Researcher: The most distinctive residue at this site is a tryptophan on one of the target's strands, with leucines and an isoleucine nearby. The target is a DUF4157 domain-containing protein from Acidimicrobiia, and the binder is a helical minibinder of 91 residues.

Target sequence: MSTLPRRRRLTDDERESFTHINPLLMDRVRLIRTNLLPPAAHGMTLGPWVLLRGDRIGQERTELIAHELVHVQQFVTMGSRRFVATYVAEYLRNLFKMRSHRAAYLAISLEEEARRLASEWRAAERHKAHETG

Starting binder: DDDDDDDEEYEELFEKMLDEFVDAFIDIQEDEDFFASIDAVENGDDEELKKKYLSKLSSLTKKFKALVKLYMKRKGDKNFDFAFAEDEEDE

Co-folded model of the target and the binder:
Amino acid sequence: MSTLPRRRRLTDDERESFTHINPLLMDRVRLIRTNLLPPAAHGMTLGPWVLLRGDRIGQERTELIAHELVHVQQFVTMGSRRFVATYVAEYLRNLFKMRSHRAAYLAISLEEEARRLASEWRAAERHKAHETG
Amino acid sequence: DDDDDDDEEYEELFEKMLDEFVDAFIDIQEDEDFFASIDAVENGDDEELKKKYLSKLSSLTKKFKALVKLYMKRKGDKNFDFAFAEDEEDE
């Protein structure tokens, strides 16, 4: 379609920028362009694989990537079995209480953490840009 | 008394089905060939490979739907119809 890669690693600039992520994890991360994603999802993480819909693979240092990298870190910290089991159990509990797929998803503690850390990273990035300008 | 036995059977079944879902998820996560060839799967360039991976994804989805149904049934949610929200949007 364009010169965009089907898959890539984190760039040196990204590795330096994503200070919210343990740098020891970054060599294993693989970003993959695909449309094989749940509906409305723009990104999804399976262990070290970060799946991105459409042209997002060519966009560097995005909040979406920052968010998904938190999940990569969560997979490593908790182990894949515990991560997936915790995620599903919370989703089910939330779905029962809230009766909404979107609300149940947003209220998963692992998603809340990823959103918070990515937002804090983005804010820090904007602050650095103003200081150096 | 009989309720206690039902609770134990439910918890064992739920944990078993959750373990099966997690196993299926990890099987996909560890399949480096899937991620190396995801373009061919997505575009249908290799029908045998496409059939294999779509079957794995379908099995995972079925296991997830079964978990949802089991959980909601155990909680006695008579108005639950999870299928309309998940199935319709996956298309």

Modeller: Every structure and outcome here is computed, with nothing measured at the bench. That tryptophan is the target's W49. The binder's helix 2 covers it and the neighbouring strands, while helices 1 and 3 lie against a helical stretch of the target from S80 to F96. Each variant is compared with the template, meaning the best design so far.

Researcher: After the binder mutation E32->L, does predicted binding go down?

Modeller: Yes, it goes down, so we keep the template. Glutamate and leucine both rest against the target's W49 from helix 2, but the binder's Q29 loses touch with the target's G47. A more hydrophobic side chain seems to add nothing here and may disturb its neighbour.

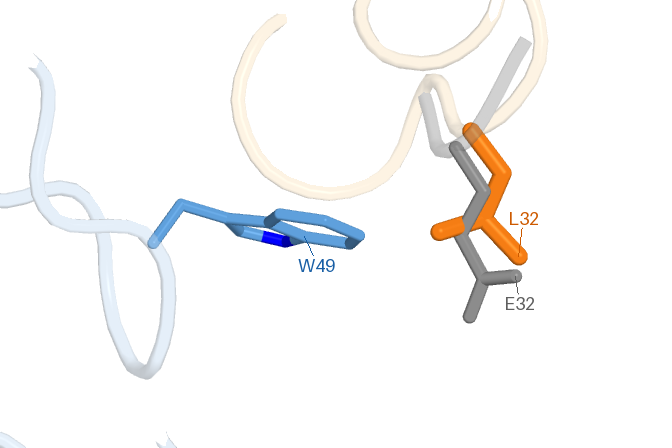
E32->L beside the target's W49, with the old side chain gray, the new one orange and target residues blue. These views use one predicted model apiece and draw its polar contacts as dashes; the text goes by what most predictions agree on, which may be fewer bonds.

Researcher: Relative to the template, would D19->Q be expected to raise or lower binding?

Modeller: Neither; it would likely leave binding unchanged. In helix 1, a salt bridge to the target's R81 becomes a hydrogen bond, and the binder's N43 gains a hydrogen bond to the target's R6. The charge appears dispensable, perhaps because the binder's D23 also pairs with R81. Level variants like this are not carried forward.

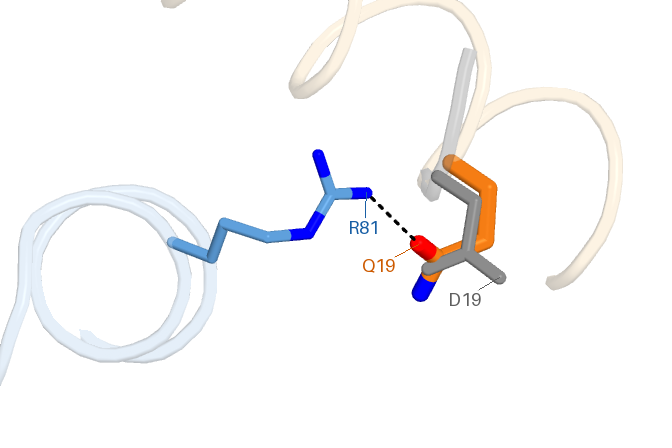
D19->Q with the target's R81.

Researcher: How would binding shift if the binder took on A85->K?

Modeller: It would probably not shift. This alanine in helix 4 only grazes the target's H101, and lysine finds no lasting partner, so there is little to lose.

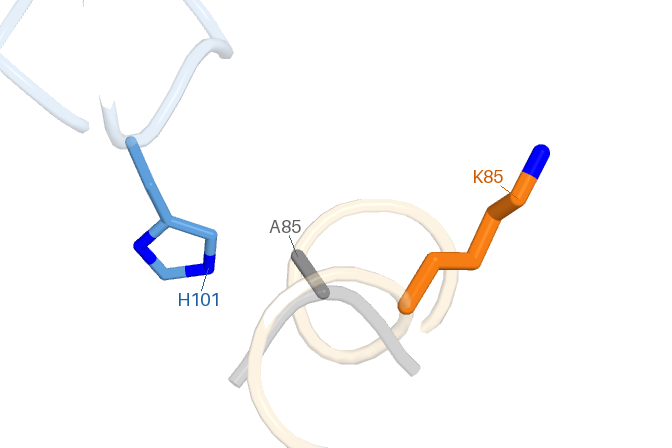
A85->K near the target's H101.

Researcher: Does F82->Q bring predicted binding down?

Modeller: No, it stays level. The binder's F82 lies in a loop and just brushes the target's Y91. Glutamine gives up that touch, which suggests the ring contributes little.

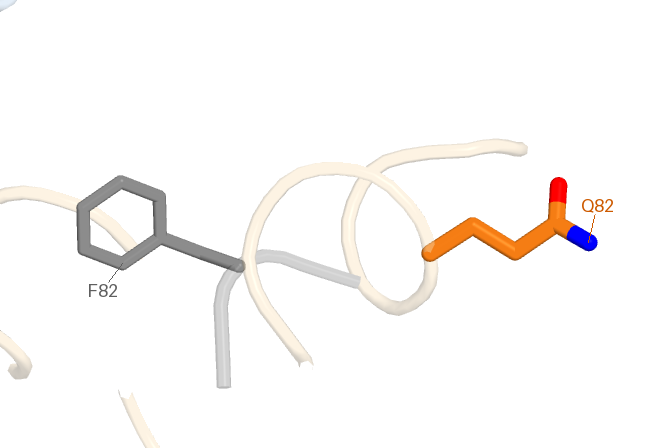
F82->Q, with the old binder laid onto the new pose and no target residue close enough to draw.

Researcher: Would you expect S37->N to raise or lower binding?

Modeller: Raise it, most likely, and this variant becomes the template. Neither serine nor asparagine at this helix 2 position holds a contact with the target, so the contacts do not explain the gain.

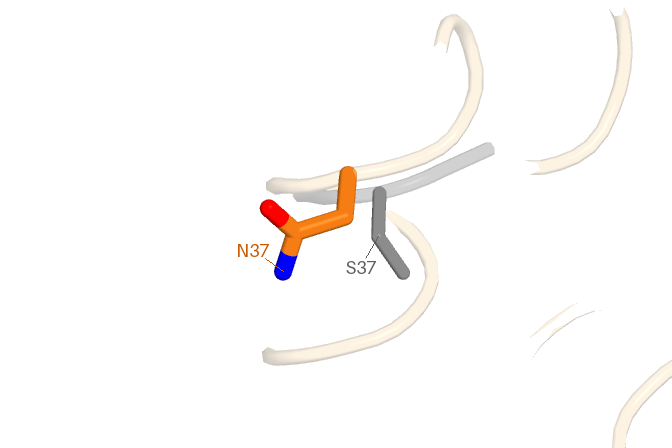
S37->N, with no target residue close enough to draw.

Researcher: What would happen to binding if the new template took on D90->V?

Modeller: It would probably hold steady. Near the binder's C terminus, neither the acid nor the hydrophobic valine settles against the target.

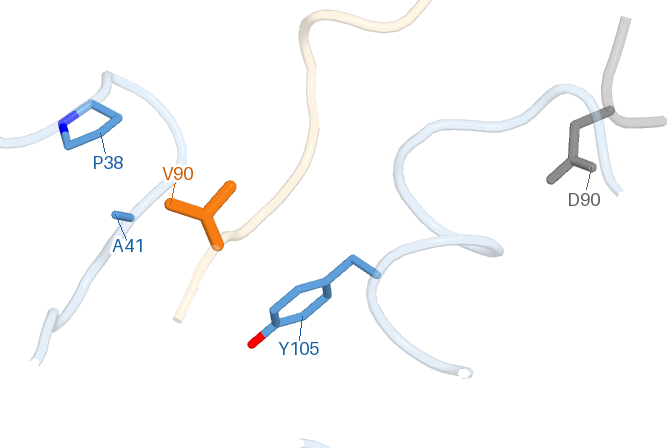
D90->V and the target's P38, A41 and Y105, with the old binder laid onto the new pose.

Researcher: With V41->W, is binding predicted to fall?

Modeller: No, it stays about the same. Valine in helix 2 already meets the target's L36, as does the much larger tryptophan. The binder gains a backbone hydrogen bond from A36 to the target's R7 and a contact from E91 to the target's Y105, while its I38 leaves the target's T34. The extra bulk fits, with no net benefit.

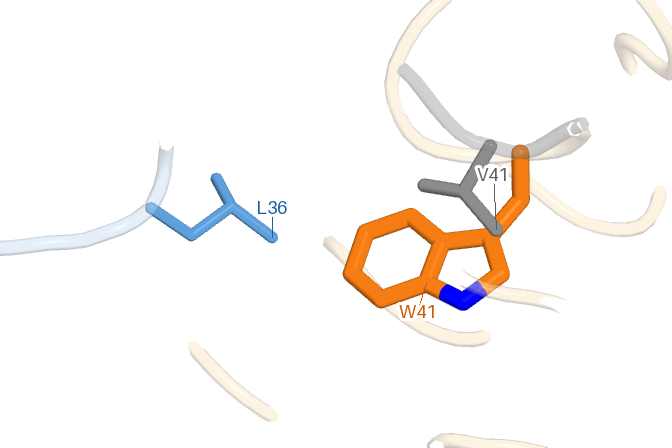
V41->W against the target's L36.

Researcher: Against the template, should Q29->V raise or lower binding?

Modeller: Lower it, most likely, and by a large margin. The binder's Q29, in helix 1, lies against the target's L46 and G47, hydrogen-bonds to S80 and makes a backbone hydrogen bond with W49. Valine keeps the L46 contact and the backbone bond, but loses G47 and S80. The binder's L18 and F25 also lose the target's A85 and F75, and F84 replaces F80 at the target's R99. I infer that glutamine's reach and polar tip tie the target's strand region to its helix, which a short, branched side chain cannot do. Q29 stays.

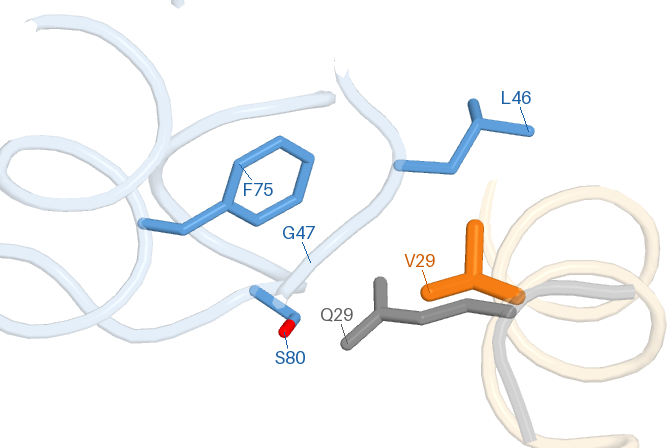
Q29->V among the target's L46, G47, F75 and S80.

Researcher: How would binding respond to V22->L?

Modeller: It would probably not move. From helix 1, leucine touches the same target residues as valine: R81, V84 and A85. However, the binder's L18 loses the target's A85 and V88, and F21 loses V84. The larger side chain may prop its neighbours away from the surface.

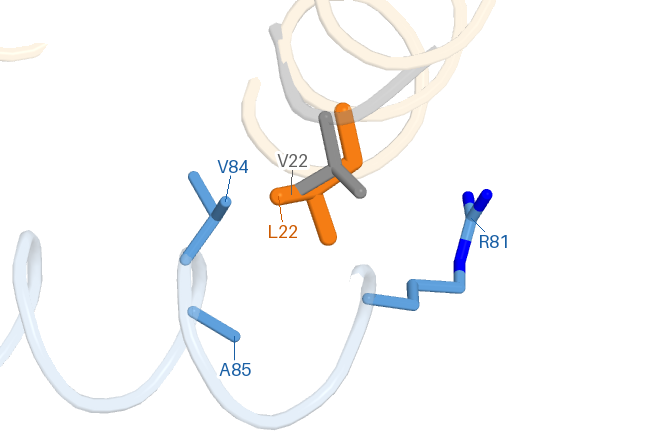
V22->L with the target's R81, V84 and A85.

Researcher: After F35->L, does predicted binding drop?

Modeller: Yes, it drops, and the mutation is set aside. The phenylalanine in helix 2 spans the target's L46, W49 and L51. Of those, leucine reaches only W49, and new backbone hydrogen bonds to the target's R7 do not compensate. The binder's Q29 and E32 also lose their hold on W49, and L18 leaves the target's A85. This hydrophobic patch seems to need the breadth of a ring.

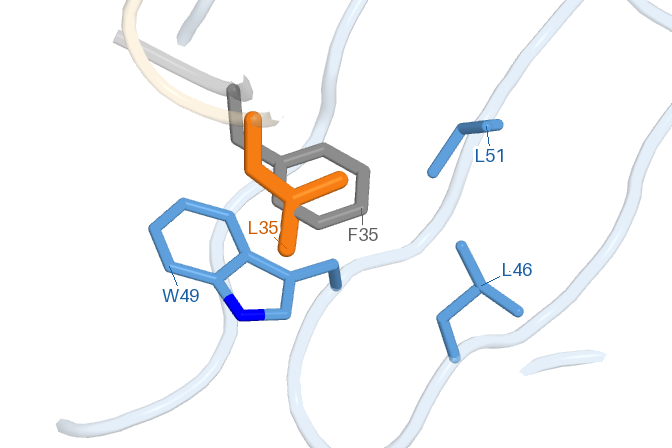
F35->L over the target's L46, W49 and L51.

Researcher: Would V22->D be expected to raise or lower binding?

Modeller: Lower it sharply, most likely, so valine stays. Aspartate gains a salt bridge with the target's R81 and still touches V84, but loses A85. Since valine and leucine both suit this spot, the likely cost is stripping water from a charge to place it on a hydrophobic surface. The salt bridge apparently cannot repay that.

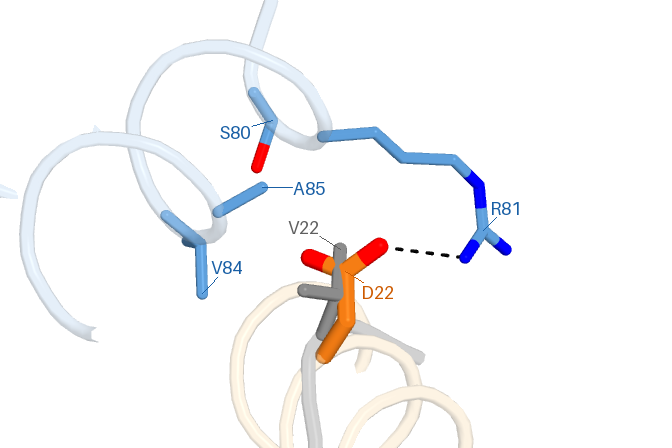
V22->D with the target's S80, R81, V84 and A85.

Researcher: How would binding change with D23->P?

Modeller: It would likely weaken, so the template stands. The salt bridge to the target's R81 disappears and the binder shifts position. Its F14 leaves the target's L92, and M17 takes over from L18 at the target's A85 and V88. Proline lacks the backbone NH that a helix relies on, so distortion of helix 1 may matter as much as the lost charge. This variant cannot separate the two.

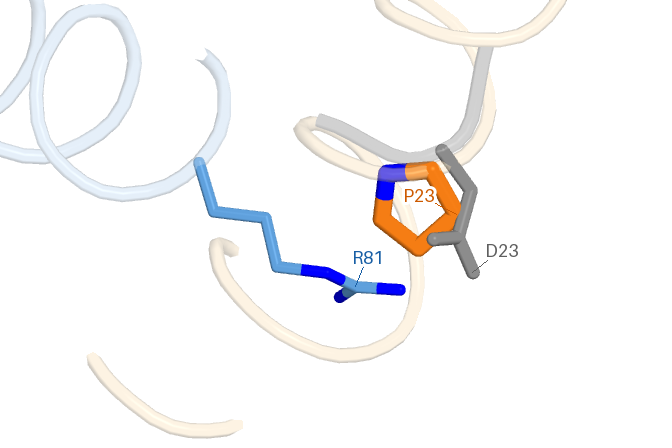
D23->P beside the target's R81.

Researcher: Does Y53->W send predicted binding down?

Modeller: No, it goes up instead, and this variant becomes the template. The tyrosine in helix 3 has no stable contact with the target. Tryptophan nestles against the target's L36 and L51 and hydrogen-bonds to the backbone of L36. The binder's F34 and K50 also close on L36, and E42 lies along the target's R6, though I38 leaves T34. The indole probably suits this spot because it offers both a wide hydrophobic face and an NH donor.

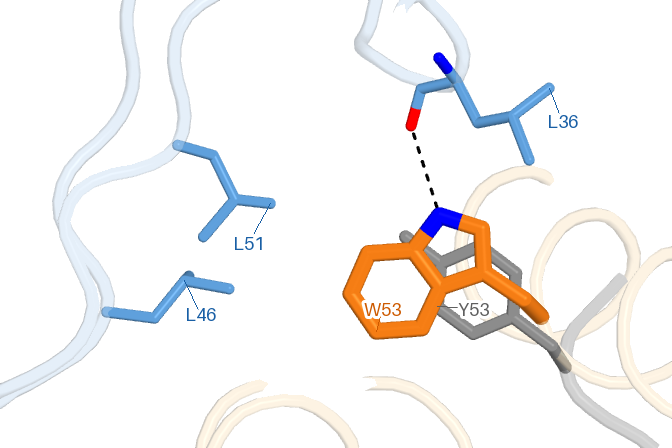
Y53->W with the target's L36, L46 and L51.

Researcher: Relative to that template, would F80->L raise or lower binding?

Modeller: Neither, most likely. The binder's F80, in a loop, leans on the target's L95 and R99, and leucine holds neither. But the binder's F82 moves onto R99, and its A83 forms a backbone hydrogen bond with the target's H101. The loop seems able to rearrange and cover the loss.

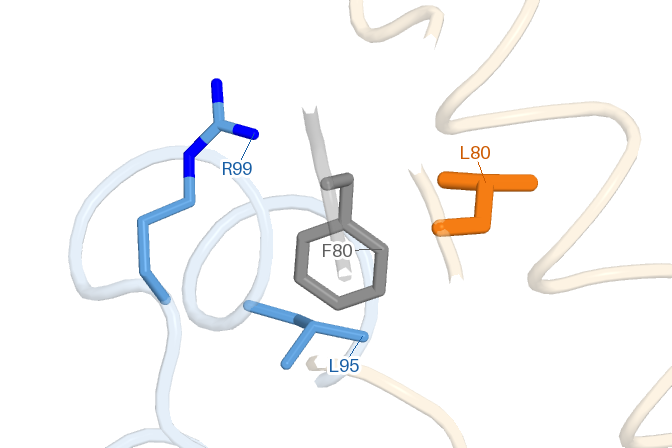
F80->L with the target's L95 and R99.

Researcher: How would binding shift if the binder took on E88->F?

Modeller: It would probably stay put. This helix 4 position has no persistent partner on the target before or after, so the added ring has nothing to work with.

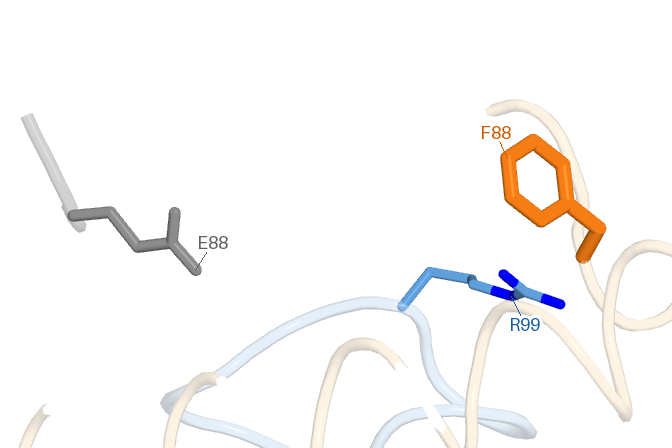
E88->F and the target's R99, with the old binder laid onto the new pose.

Researcher: With W53 now in the template, does F35->L lower predicted binding?

Modeller: Yes, it goes down here too, and F35 stays. Phenylalanine covers the target's I32, L46, W49 and L51 and has a backbone hydrogen bond with R7. Leucine retains only W49, while the R7 bond passes to the binder's A36. The binder's Q29 again loses its backbone bond with W49, and I38 and K50 leave the target's R6 and L36. Similar losses in both templates suggest that this ring helps seat its neighbours.

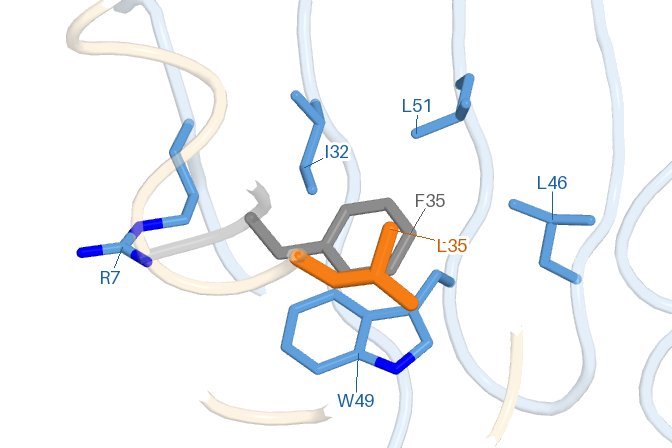
F35->L among the target's R7, I32, L46, W49 and L51.

Researcher: Should I expect I26->L to raise or lower binding?

Modeller: Neither; expect about the same. Isoleucine in helix 1 sits against the target's S80, and leucine touches R81 as well. Either shape of hydrophobic side chain appears to serve.

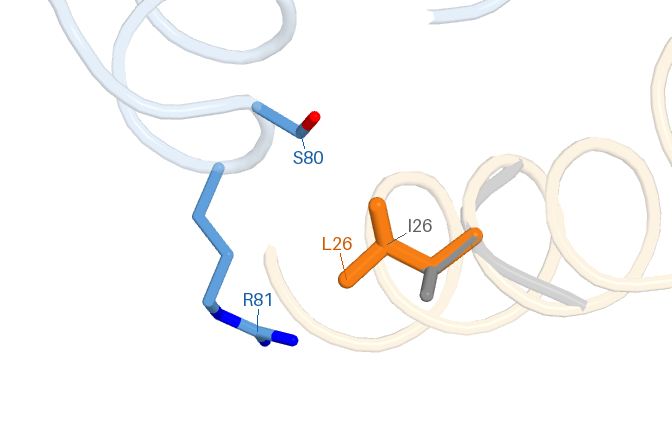
I26->L with the target's S80 and R81.

Researcher: What would V68->A do to binding?

Modeller: It would probably leave it level. Valine in helix 3 presses against the target's L92, which alanine hardly reaches. The binder's F64 and L67 come into contact with L92, plausibly making up the difference.

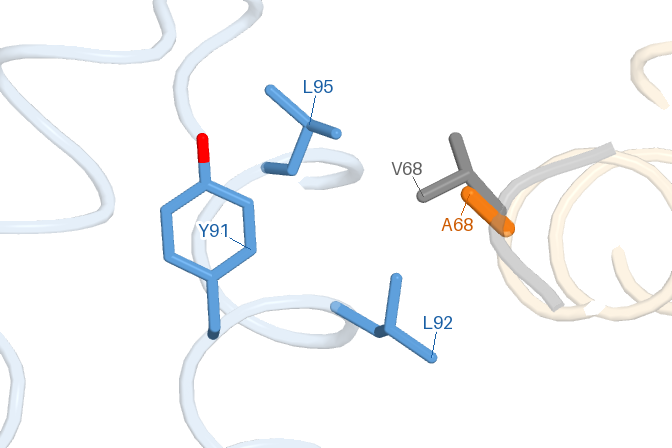
V68->A with the target's Y91, L92 and L95.

Researcher: Which design comes out best overall?

Modeller: The one carrying S37->N and Y53->W. It is predicted to bind better than the starting design, and its modelled interface is confident.

Final binder: DDDDDDDEEYEELFEKMLDEFVDAFIDIQEDEDFFANIDAVENGDDEELKKKWLSKLSSLTKKFKALVKLYMKRKGDKNFDFAFAEDEEDE

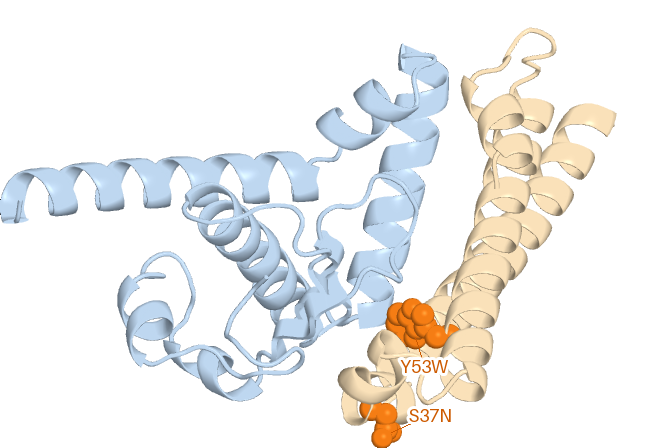
The whole final complex, with the target pale blue, the binder pale orange and the side chains that differ from the start as orange spheres.

Researcher: So what does this target want from a binder?

Modeller: The predictions favor broad aromatic side chains over its strands and the adjoining loop. The binder's F35 covers the target's I32, L46, W49 and L51, and W53 adds hydrophobic contact and a hydrogen bond at L36. They favor a long polar side chain at binder position 29, where glutamine links the target's L46, G47 and S80, and valine or leucine at 22, facing the target's V84 and A85. Glutamate fares better than leucine at 32, and asparagine better than serine at 37, though no contact explains the latter.

Around that core, the binder's D23 and E42 pair with the target's R81 and R6, and helix 3 covers the target's Y91, L92 and F96. Binder positions 19, 26, 41 and 68, the loop around 80 and the tail all tolerate the mutations tried, without gain. The predictions argue against shrinking the ring at 35, putting a short hydrophobic residue at 29, placing an acid at 22 even with an arginine in reach, and introducing proline in helix 1 at 23.